Engineer: A tryptophan sits toward one end of this mostly helical site, on a DUF4259 domain-containing protein from Limnoglobus roseus. Here is the pair.

Target: MGSWGPEPWANDTASDWYDDLFEQTGFARRVEEAMRLDVSGDEETVRAAAYLVVVLARGTVWPGDRRAVLELAASKLQEMLDREDELDLPDHHLDRVREELQVLRDRLAGGRG

Starting minibinder: NFSFSSKAFRRFSEEVLDDLDEIIEEAERFAERSGGDDLARERVEGLREARRALEEYFEEFAQ

Predicted complex (target, then binder):
Amino acid sequence: MGSWGPEPWANDTASDWYDDLFEQTGFARRVEEAMRLDVSGDEETVRAAAYLVVVLARGTVWPGDRRAVLELAASKLQEMLDREDELDLPDHHLDRVREELQVLRDRLAGGRG
Amino acid sequence: NFSFSSKAFRRFSEEVLDDLDEIIEEAERFAERSGGDDLARERVEGLREARRALEEYFEEFAQ
Repeated sequence: MGSWGPEPWANDTASDWYDDLFEQTGFARRVEEAMRLDVSGDEETVRAAAYLVVVLARGTVWPGDRRAVLELAASKLQEMLDREDELDLPDHHLDRVREELQVLRDRLAGGRG
Repeated sequence: NFSFSSKAFRRFSEEVLDDLDEIIEEAERFAERSGGDDLARERVEGLREARRALEEYFEEFAQ
């Protein structure tokens, strides 16, 4: 068995290696754990993790099931908006959250994941 | 009140960027070994764009 340019198995091998790299570093798990923090106590970290999803969970960059991480990030940002009176966030933070949430929802609606 | 730049946030942001740098370095090495595979190159470019955007975002919050 040999390797010949853009053969299907070469692309599959690249995908397997890439998924393994993300798993070995624990990167996706760290981001998801940060997103699952309580927004009332750790708003900054939850926002940062959700923004990381905004910038990374597109195209072929995010390994595996992008829909699940997009849904989690969107749900956490929506929670911040639902609890805005309790969290007392500045208006410009809320505006950014709304913009980021819209990006996440557009990706979920578009099927691009 | 502006967001507090907590130790937890700074640690998270630093660890995420360090992880991403490791991933980018390995992805670049793979792209070179693969003779410039299109998927490998696209991933490197996407990771670099994301890394830049994240760094700008984290610095905005750190102030």

How do they meet?

Analyst: Every structure and binding effect here is a prediction, with no binder made or assayed. Two binder helices lie along a hydrophobic stretch of the target that includes that tryptophan, W17, along with F22, F27, L52 and V55. Charged target residues such as R30, E44 and R58 border it.

Engineer: With A8R in the binder, is binding tightened or loosened?

Analyst: Tightened, by the look of the prediction. In the first helix, alanine only grazes the target's T45. Arginine reaches the target's L37 and D42, forming a salt bridge with the latter. Its length and positive charge probably suit this acidic edge. The mutation enters the running best.

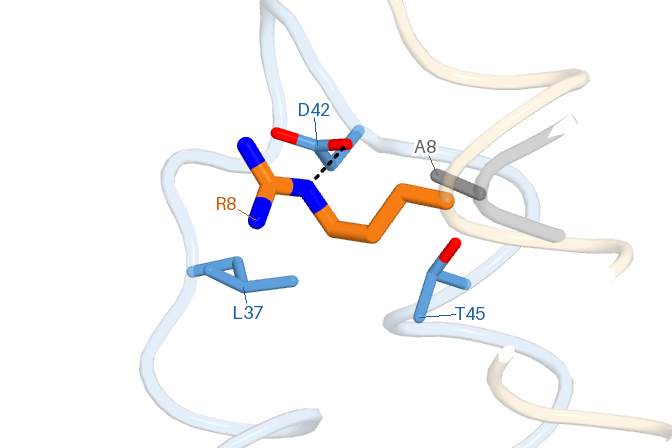
Binder A8R near target L37, D42 and T45, with the old side chain gray, the new one orange and target residues blue. Only one of the repeated predictions is pictured each time, with dashes for its possible hydrogen bonds; the description keeps to bonds found in a majority of the models.

Engineer: Y57F: keep or toss, binding-wise?

Analyst: Toss; predicted binding worsens sharply. The second-helix tyrosine rests against the target's Y51 and hydrogen-bonds to its R47 and E100. With phenylalanine, no reliable binding arrangement emerges. Only the hydroxyl is removed, which suggests those hydrogen bonds matter greatly.

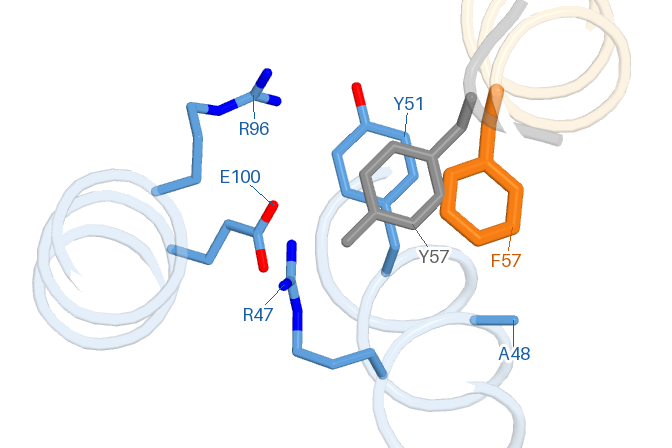
Binder Y57F with target R47, A48, Y51, R96 and E100.

Engineer: Assess whether L20Y damages binding.

Analyst: It does; modelled binding suffers badly. The first-helix leucine sits against the target's F27, while the tyrosine variant has no dependable placement. A larger, rigid ring with a polar tip may not fit this hydrophobic spot.

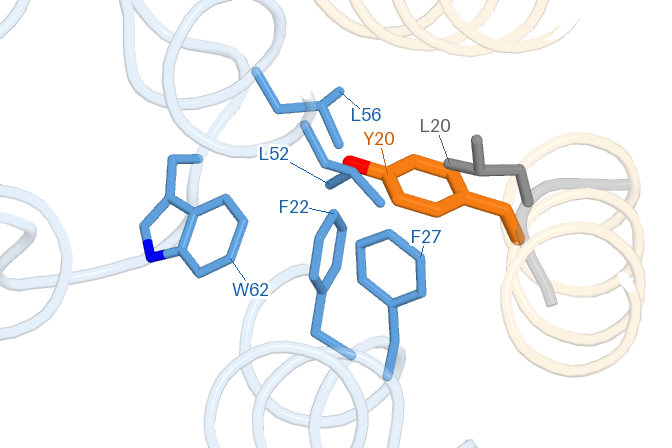
Binder L20Y, laid onto the earlier design's pose, with target F22, F27, L52, L56 and W62.

Engineer: Say whether F9A hurts or helps binding.

Analyst: Helps, in the prediction. Phenylalanine, early in the first helix, touches the target's E44 and A48. Alanine touches E44 and T45 and retains the backbone hydrogen bond to T45. The binder's F4 now settles against target E44 and A48, and its S5 backbone bonds to E44, although binder E60 loses a salt bridge to target R96. Removing the ring seems to make room for the neighboring loop. The running best now carries A8R/F9A.

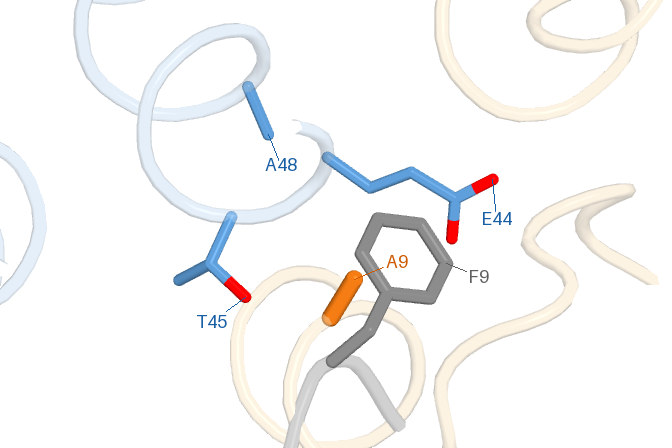
Binder F9A with target E44, T45 and A48.

Engineer: What happens to binding if we go with I23L?

Analyst: It is expected to get weaker. This first-helix isoleucine nestles among the target's L21, F22, T25 and F27. Leucine misses T25, and binder V16 loses touch with target R30. The two side chains are the same size, so the branching pattern probably decides the fit. Isoleucine stays.

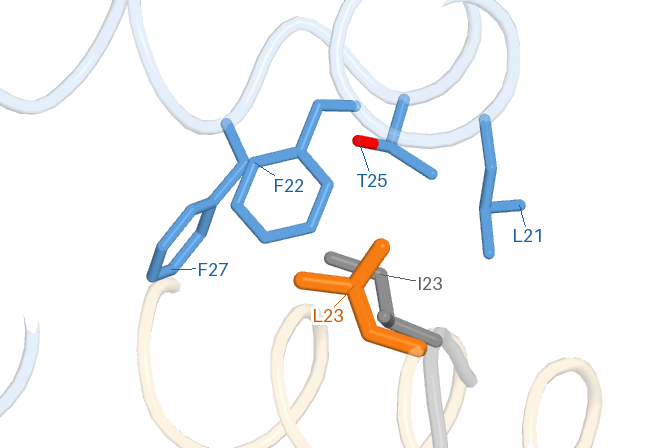
Binder I23L with target L21, F22, T25 and F27.

Engineer: With E15Y, is binding tightened or loosened?

Analyst: Greatly loosened, the prediction says. The first-helix glutamate lies along the target's R30 and forms a salt bridge with it. The tyrosine variant finds no convincing pose. A neutral ring cannot supply that charge pairing, which is a likely cause.

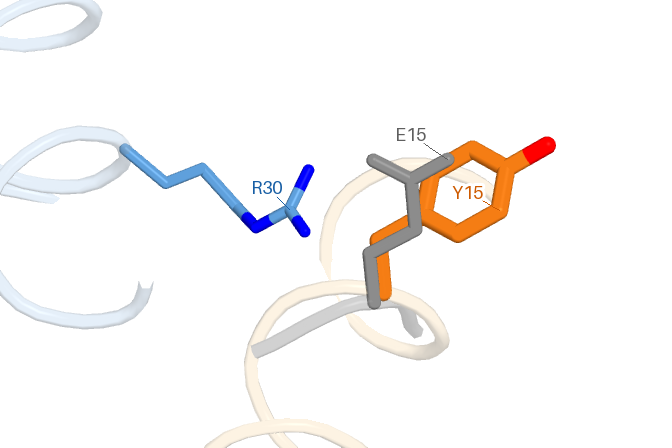
Binder E15Y, laid onto the earlier design's pose, with target R30.

Engineer: R43L: keep or toss?

Analyst: Toss; computed binding is much worse. From the second helix, arginine leans on the target's Y18 and hydrogen-bonds to the backbone of its T60. Leucine touches target W4, W9 and Y18 but cannot make that bond. Binder E60 regains its salt bridge, yet binder F4 and S5 lose the contacts they gained earlier. Extra hydrophobic contact apparently cannot replace a polar anchor here.

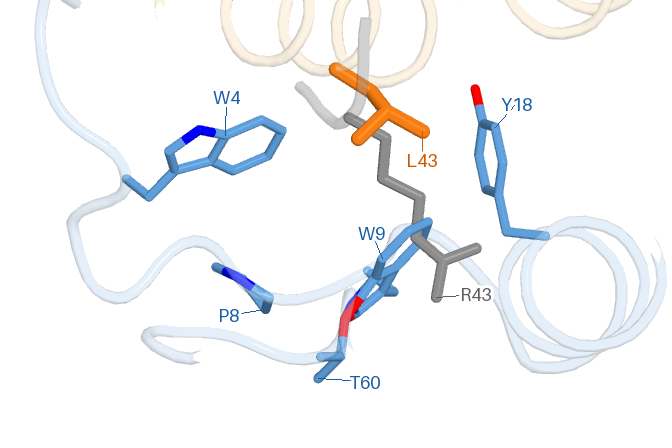
Binder R43L with target W4, P8, W9, Y18 and T60.

Engineer: Assess whether F12M damages binding.

Analyst: It does, severely, in the model. This first-helix phenylalanine fills a pocket lined by the target's R30, V31, A34, T45, A48 and A49. With methionine, no trustworthy pose appears. Though also hydrophobic, its flexible chain probably cannot fill the space as a broad ring does.

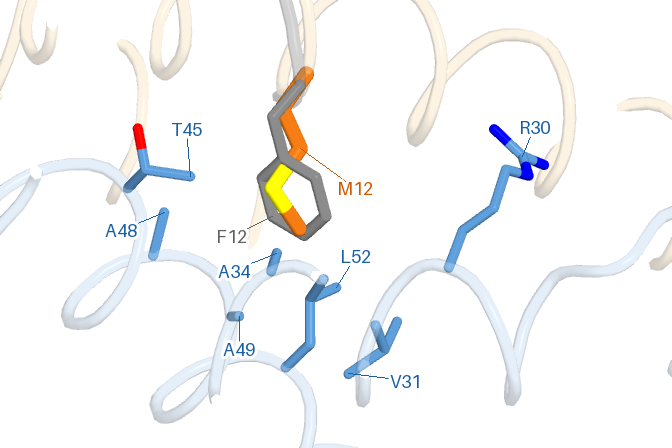
Binder F12M with target R30, V31, A34, T45, A48, A49 and L52.

Engineer: Say whether E49G hurts or helps.

Analyst: Hurts, and the predicted loss is large. The second-helix glutamate forms a salt bridge with the target's R58, and the glycine variant cannot be placed with confidence. Glycine both removes the charge and makes a helix more flexible, and this candidate alone cannot separate those effects.

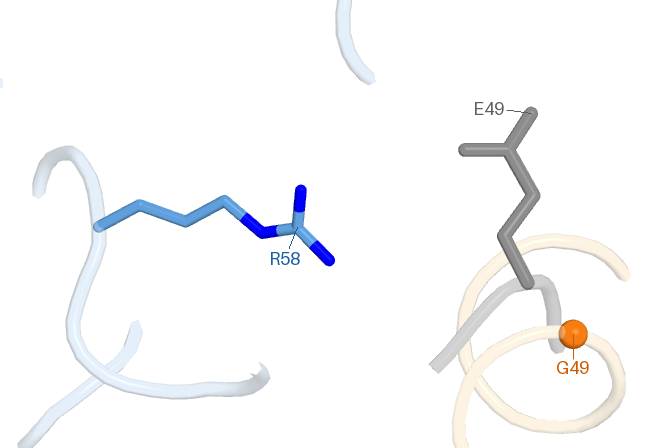
Binder E49G with target R58.

Engineer: What happens if we go with E49D?

Analyst: Nothing really; predicted binding is roughly unchanged. The shorter aspartate makes no lasting contact with the target, so the bridge to target R58 looks dispensable. Glycine's problem may instead be helix flexibility or the loss of nearby negative charge. The running best retains glutamate.

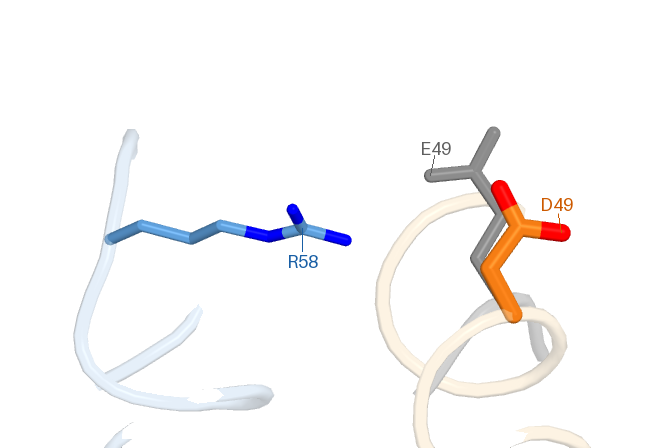
Binder E49D with target R58.

Engineer: With A50G, is binding tightened or loosened?

Analyst: Tightened, as modelled. Alanine in the second helix presses on the target's V55 and L56. Glycine only brushes those and R58, but binder L20 now reaches target L56. Losing the methyl may let the surfaces settle closer, outweighing any cost to the helix at this position. The running best becomes A8R/F9A/A50G.

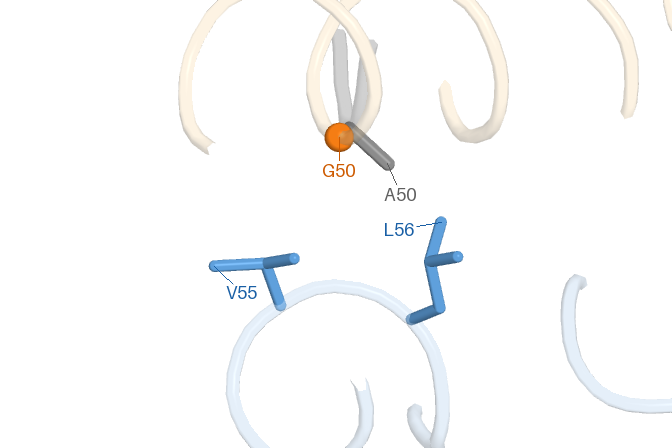
Binder A50G with target V55 and L56.

Engineer: G46D: keep or toss?

Analyst: Toss; binding is predicted to worsen. This second-helix glycine makes a backbone hydrogen bond to the target's R58. Aspartate preserves it and adds contact with target R58 and V61, without forming a salt bridge. Meanwhile binder F61 and Q63 lose backbone hydrogen bonds to target R96 and H92, respectively. A side chain here may nudge the helix enough to disturb the tail.

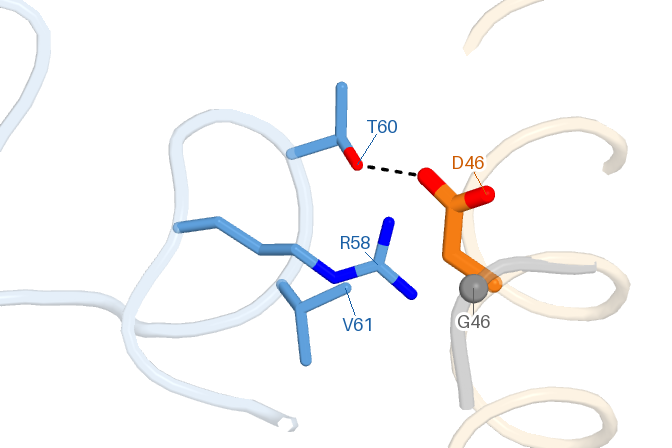
Binder G46D with target R58, T60 and V61.

Engineer: Assess whether A53E damages binding.

Analyst: It doesn't; computed binding is stable. Both residues touch the target's V55 from the second helix, and glutamate adds a salt bridge to target R58. Binder Y57 gains contact with target R96, but binder G46 and F61 lose backbone hydrogen bonds. The gains and losses may cancel, and alanine stays.

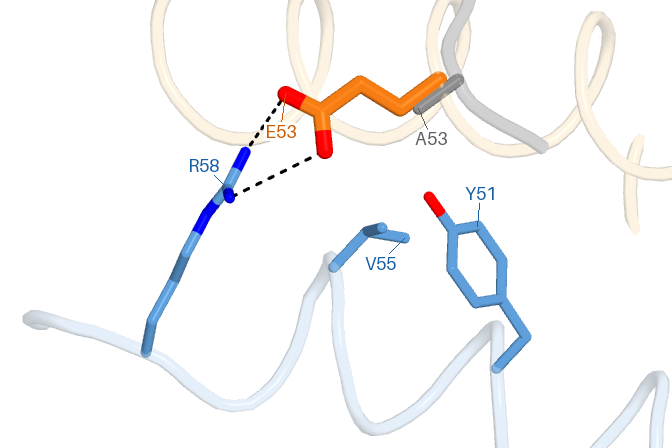
Binder A53E with target Y51, V55 and R58.

Engineer: Say whether F61L hurts or helps.

Analyst: Neither, by the prediction. In the binder's tail, phenylalanine contacts the target's E44, R47 and H93, with a backbone hydrogen bond to R96. Leucine touches just R47 and A48. Binder Y57 and E60 pick up target R96, while binder F4, A53 and Q63 each lose a contact. This end seems able to rearrange at little cost. The mutation is not carried forward.

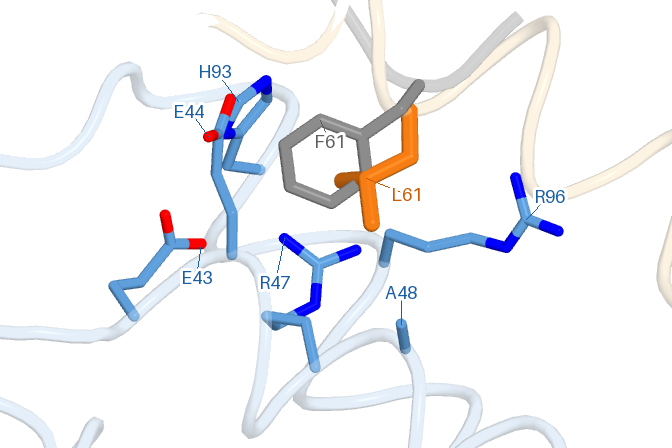
Binder F61L with target E43, E44, R47, A48, H93 and R96.

Engineer: What happens if we go with F12M now that the running best includes A50G?

Analyst: Predicted binding again gets much weaker. This time there is a pose to read: of the target pocket that phenylalanine fills, methionine touches only T45. Binder A9 loses its packing against T45, and binder E15 loses target R30, salt bridge included, although binder E60 pairs with target R96. The ring appears to seat this whole stretch of helix, so it stays.

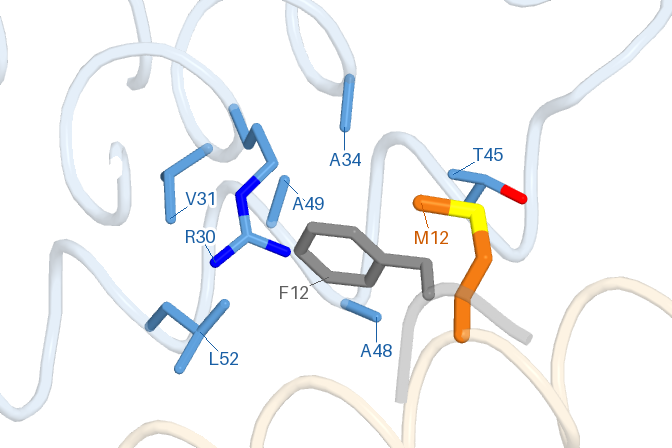
Binder F12M with target R30, V31, A34, T45, A48, A49 and L52.

Engineer: With L54A, is binding tightened or loosened?

Analyst: Tightened, going by the model. The second-helix leucine lies on the target's Y51, L52 and V55, which alanine scarcely reaches. However, binder F12 and F58 both gain contact with target L52, and binder I23 with target T25. Leucine may be propping the surfaces apart, so that trimming it lets other side chains close in. L54A joins the running best.

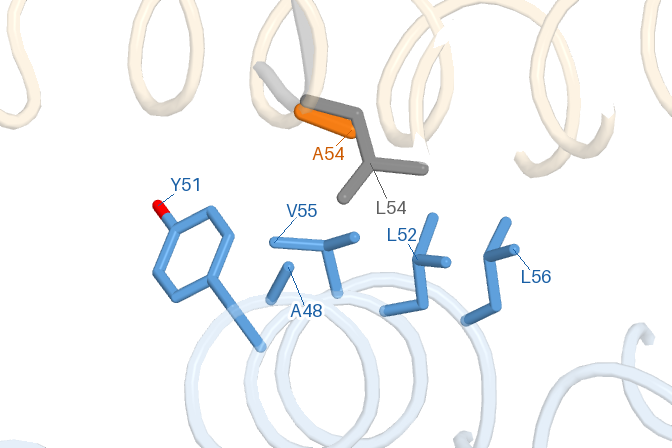
Binder L54A with target A48, Y51, L52, V55 and L56.

Engineer: A53E, with L54A now beside it: keep or toss?

Analyst: Either; predicted binding is essentially unaffected. Glutamate again preserves alanine's contact with the target's V55 and adds the bridge to its R58, this time with no losses elsewhere. Cancelling contacts therefore cannot be the whole explanation. Perhaps the bridge gains little over leaving both charges in water. Alanine remains.

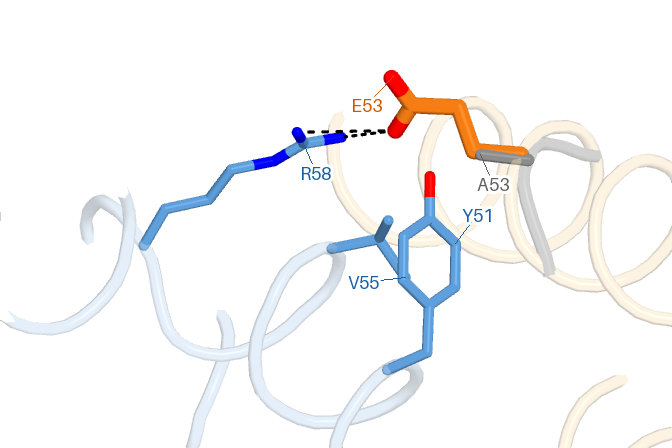
Binder A53E with target Y51, V55 and R58.

Engineer: Assess whether S5K damages binding.

Analyst: It doesn't; modelled binding holds steady. Serine, in the binder's opening loop, hydrogen-bonds to the target's E44 through both backbone and side chain. Lysine keeps only the backbone bond and forms no salt bridge, which suggests the side chain contributes little. The running best keeps serine.

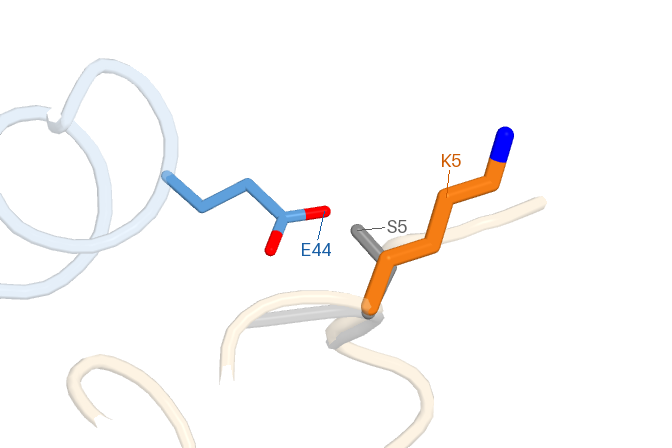
Binder S5K with target E44.

Engineer: Say whether E22R hurts or helps.

Analyst: Neither, as computed. The first-helix glutamate rests against the target's T25, and arginine hardly meets it. Neither has a charged partner on the target, which may be why reversing the charge matters so little. Glutamate stays.

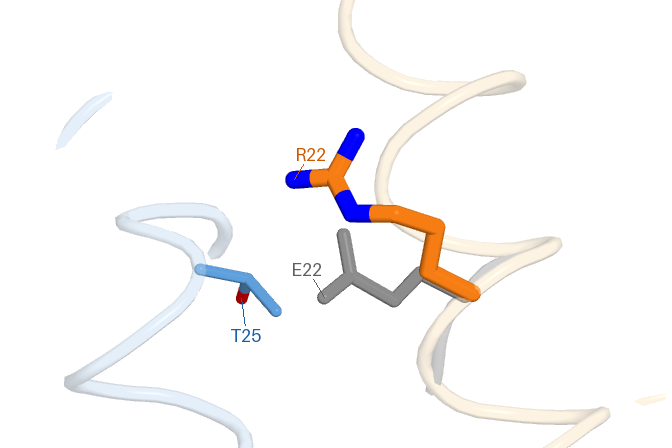
Binder E22R with target T25.

Engineer: Which design comes out best overall?

Analyst: The one carrying A8R/F9A/A50G/L54A. It is predicted to bind far better than the starting design, with a confidently modelled interface.

Its sequence: NFSFSSKRARRFSEEVLDDLDEIIEEAERFAERSGGDDLARERVEGLREGRRAAEEYFEEFAQ

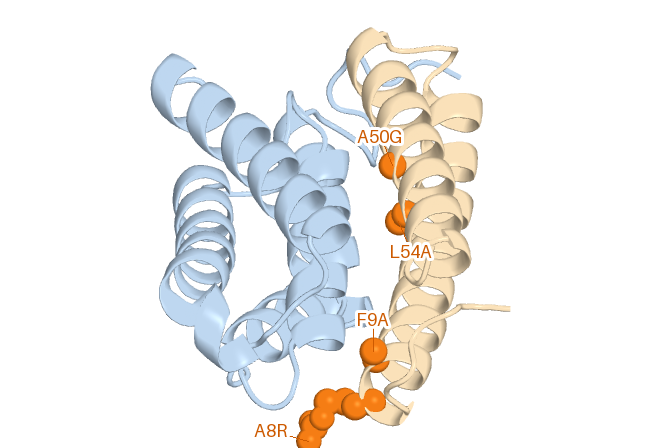
The whole final complex, with the target pale blue, the binder pale orange and side chains that differ from the start as orange spheres.

Engineer: So what does this target want from a binder?

Analyst: The predictions favor a closely fitted hydrophobic core. That means the binder's F12 ring in the pocket around target A34 and A48, its L20 against target F27 and L56, and its β-branched I23 beside target L21 and F22. Around that core, they favor specific polar partners: binder R8 for target D42, binder E15 for target R30, binder R43 for the target's T60 backbone, and the binder's Y57 hydroxyl for target R47 and E100.

They also favor small residues at binder positions 9, 46, 50 and 54, apparently so that the neighbors can seat well. Binder positions 5, 22, 53 and 61 tolerate the substitutions tried, and position 49 accepts either acidic residue. The predictions argue against glycine at 49, added bulk at 20 or 46, reshaping the side chains at 12 or 23, and trading the polar anchors for more hydrophobic residues. They give no reason to assume that an extra salt bridge or a larger side chain will strengthen binding.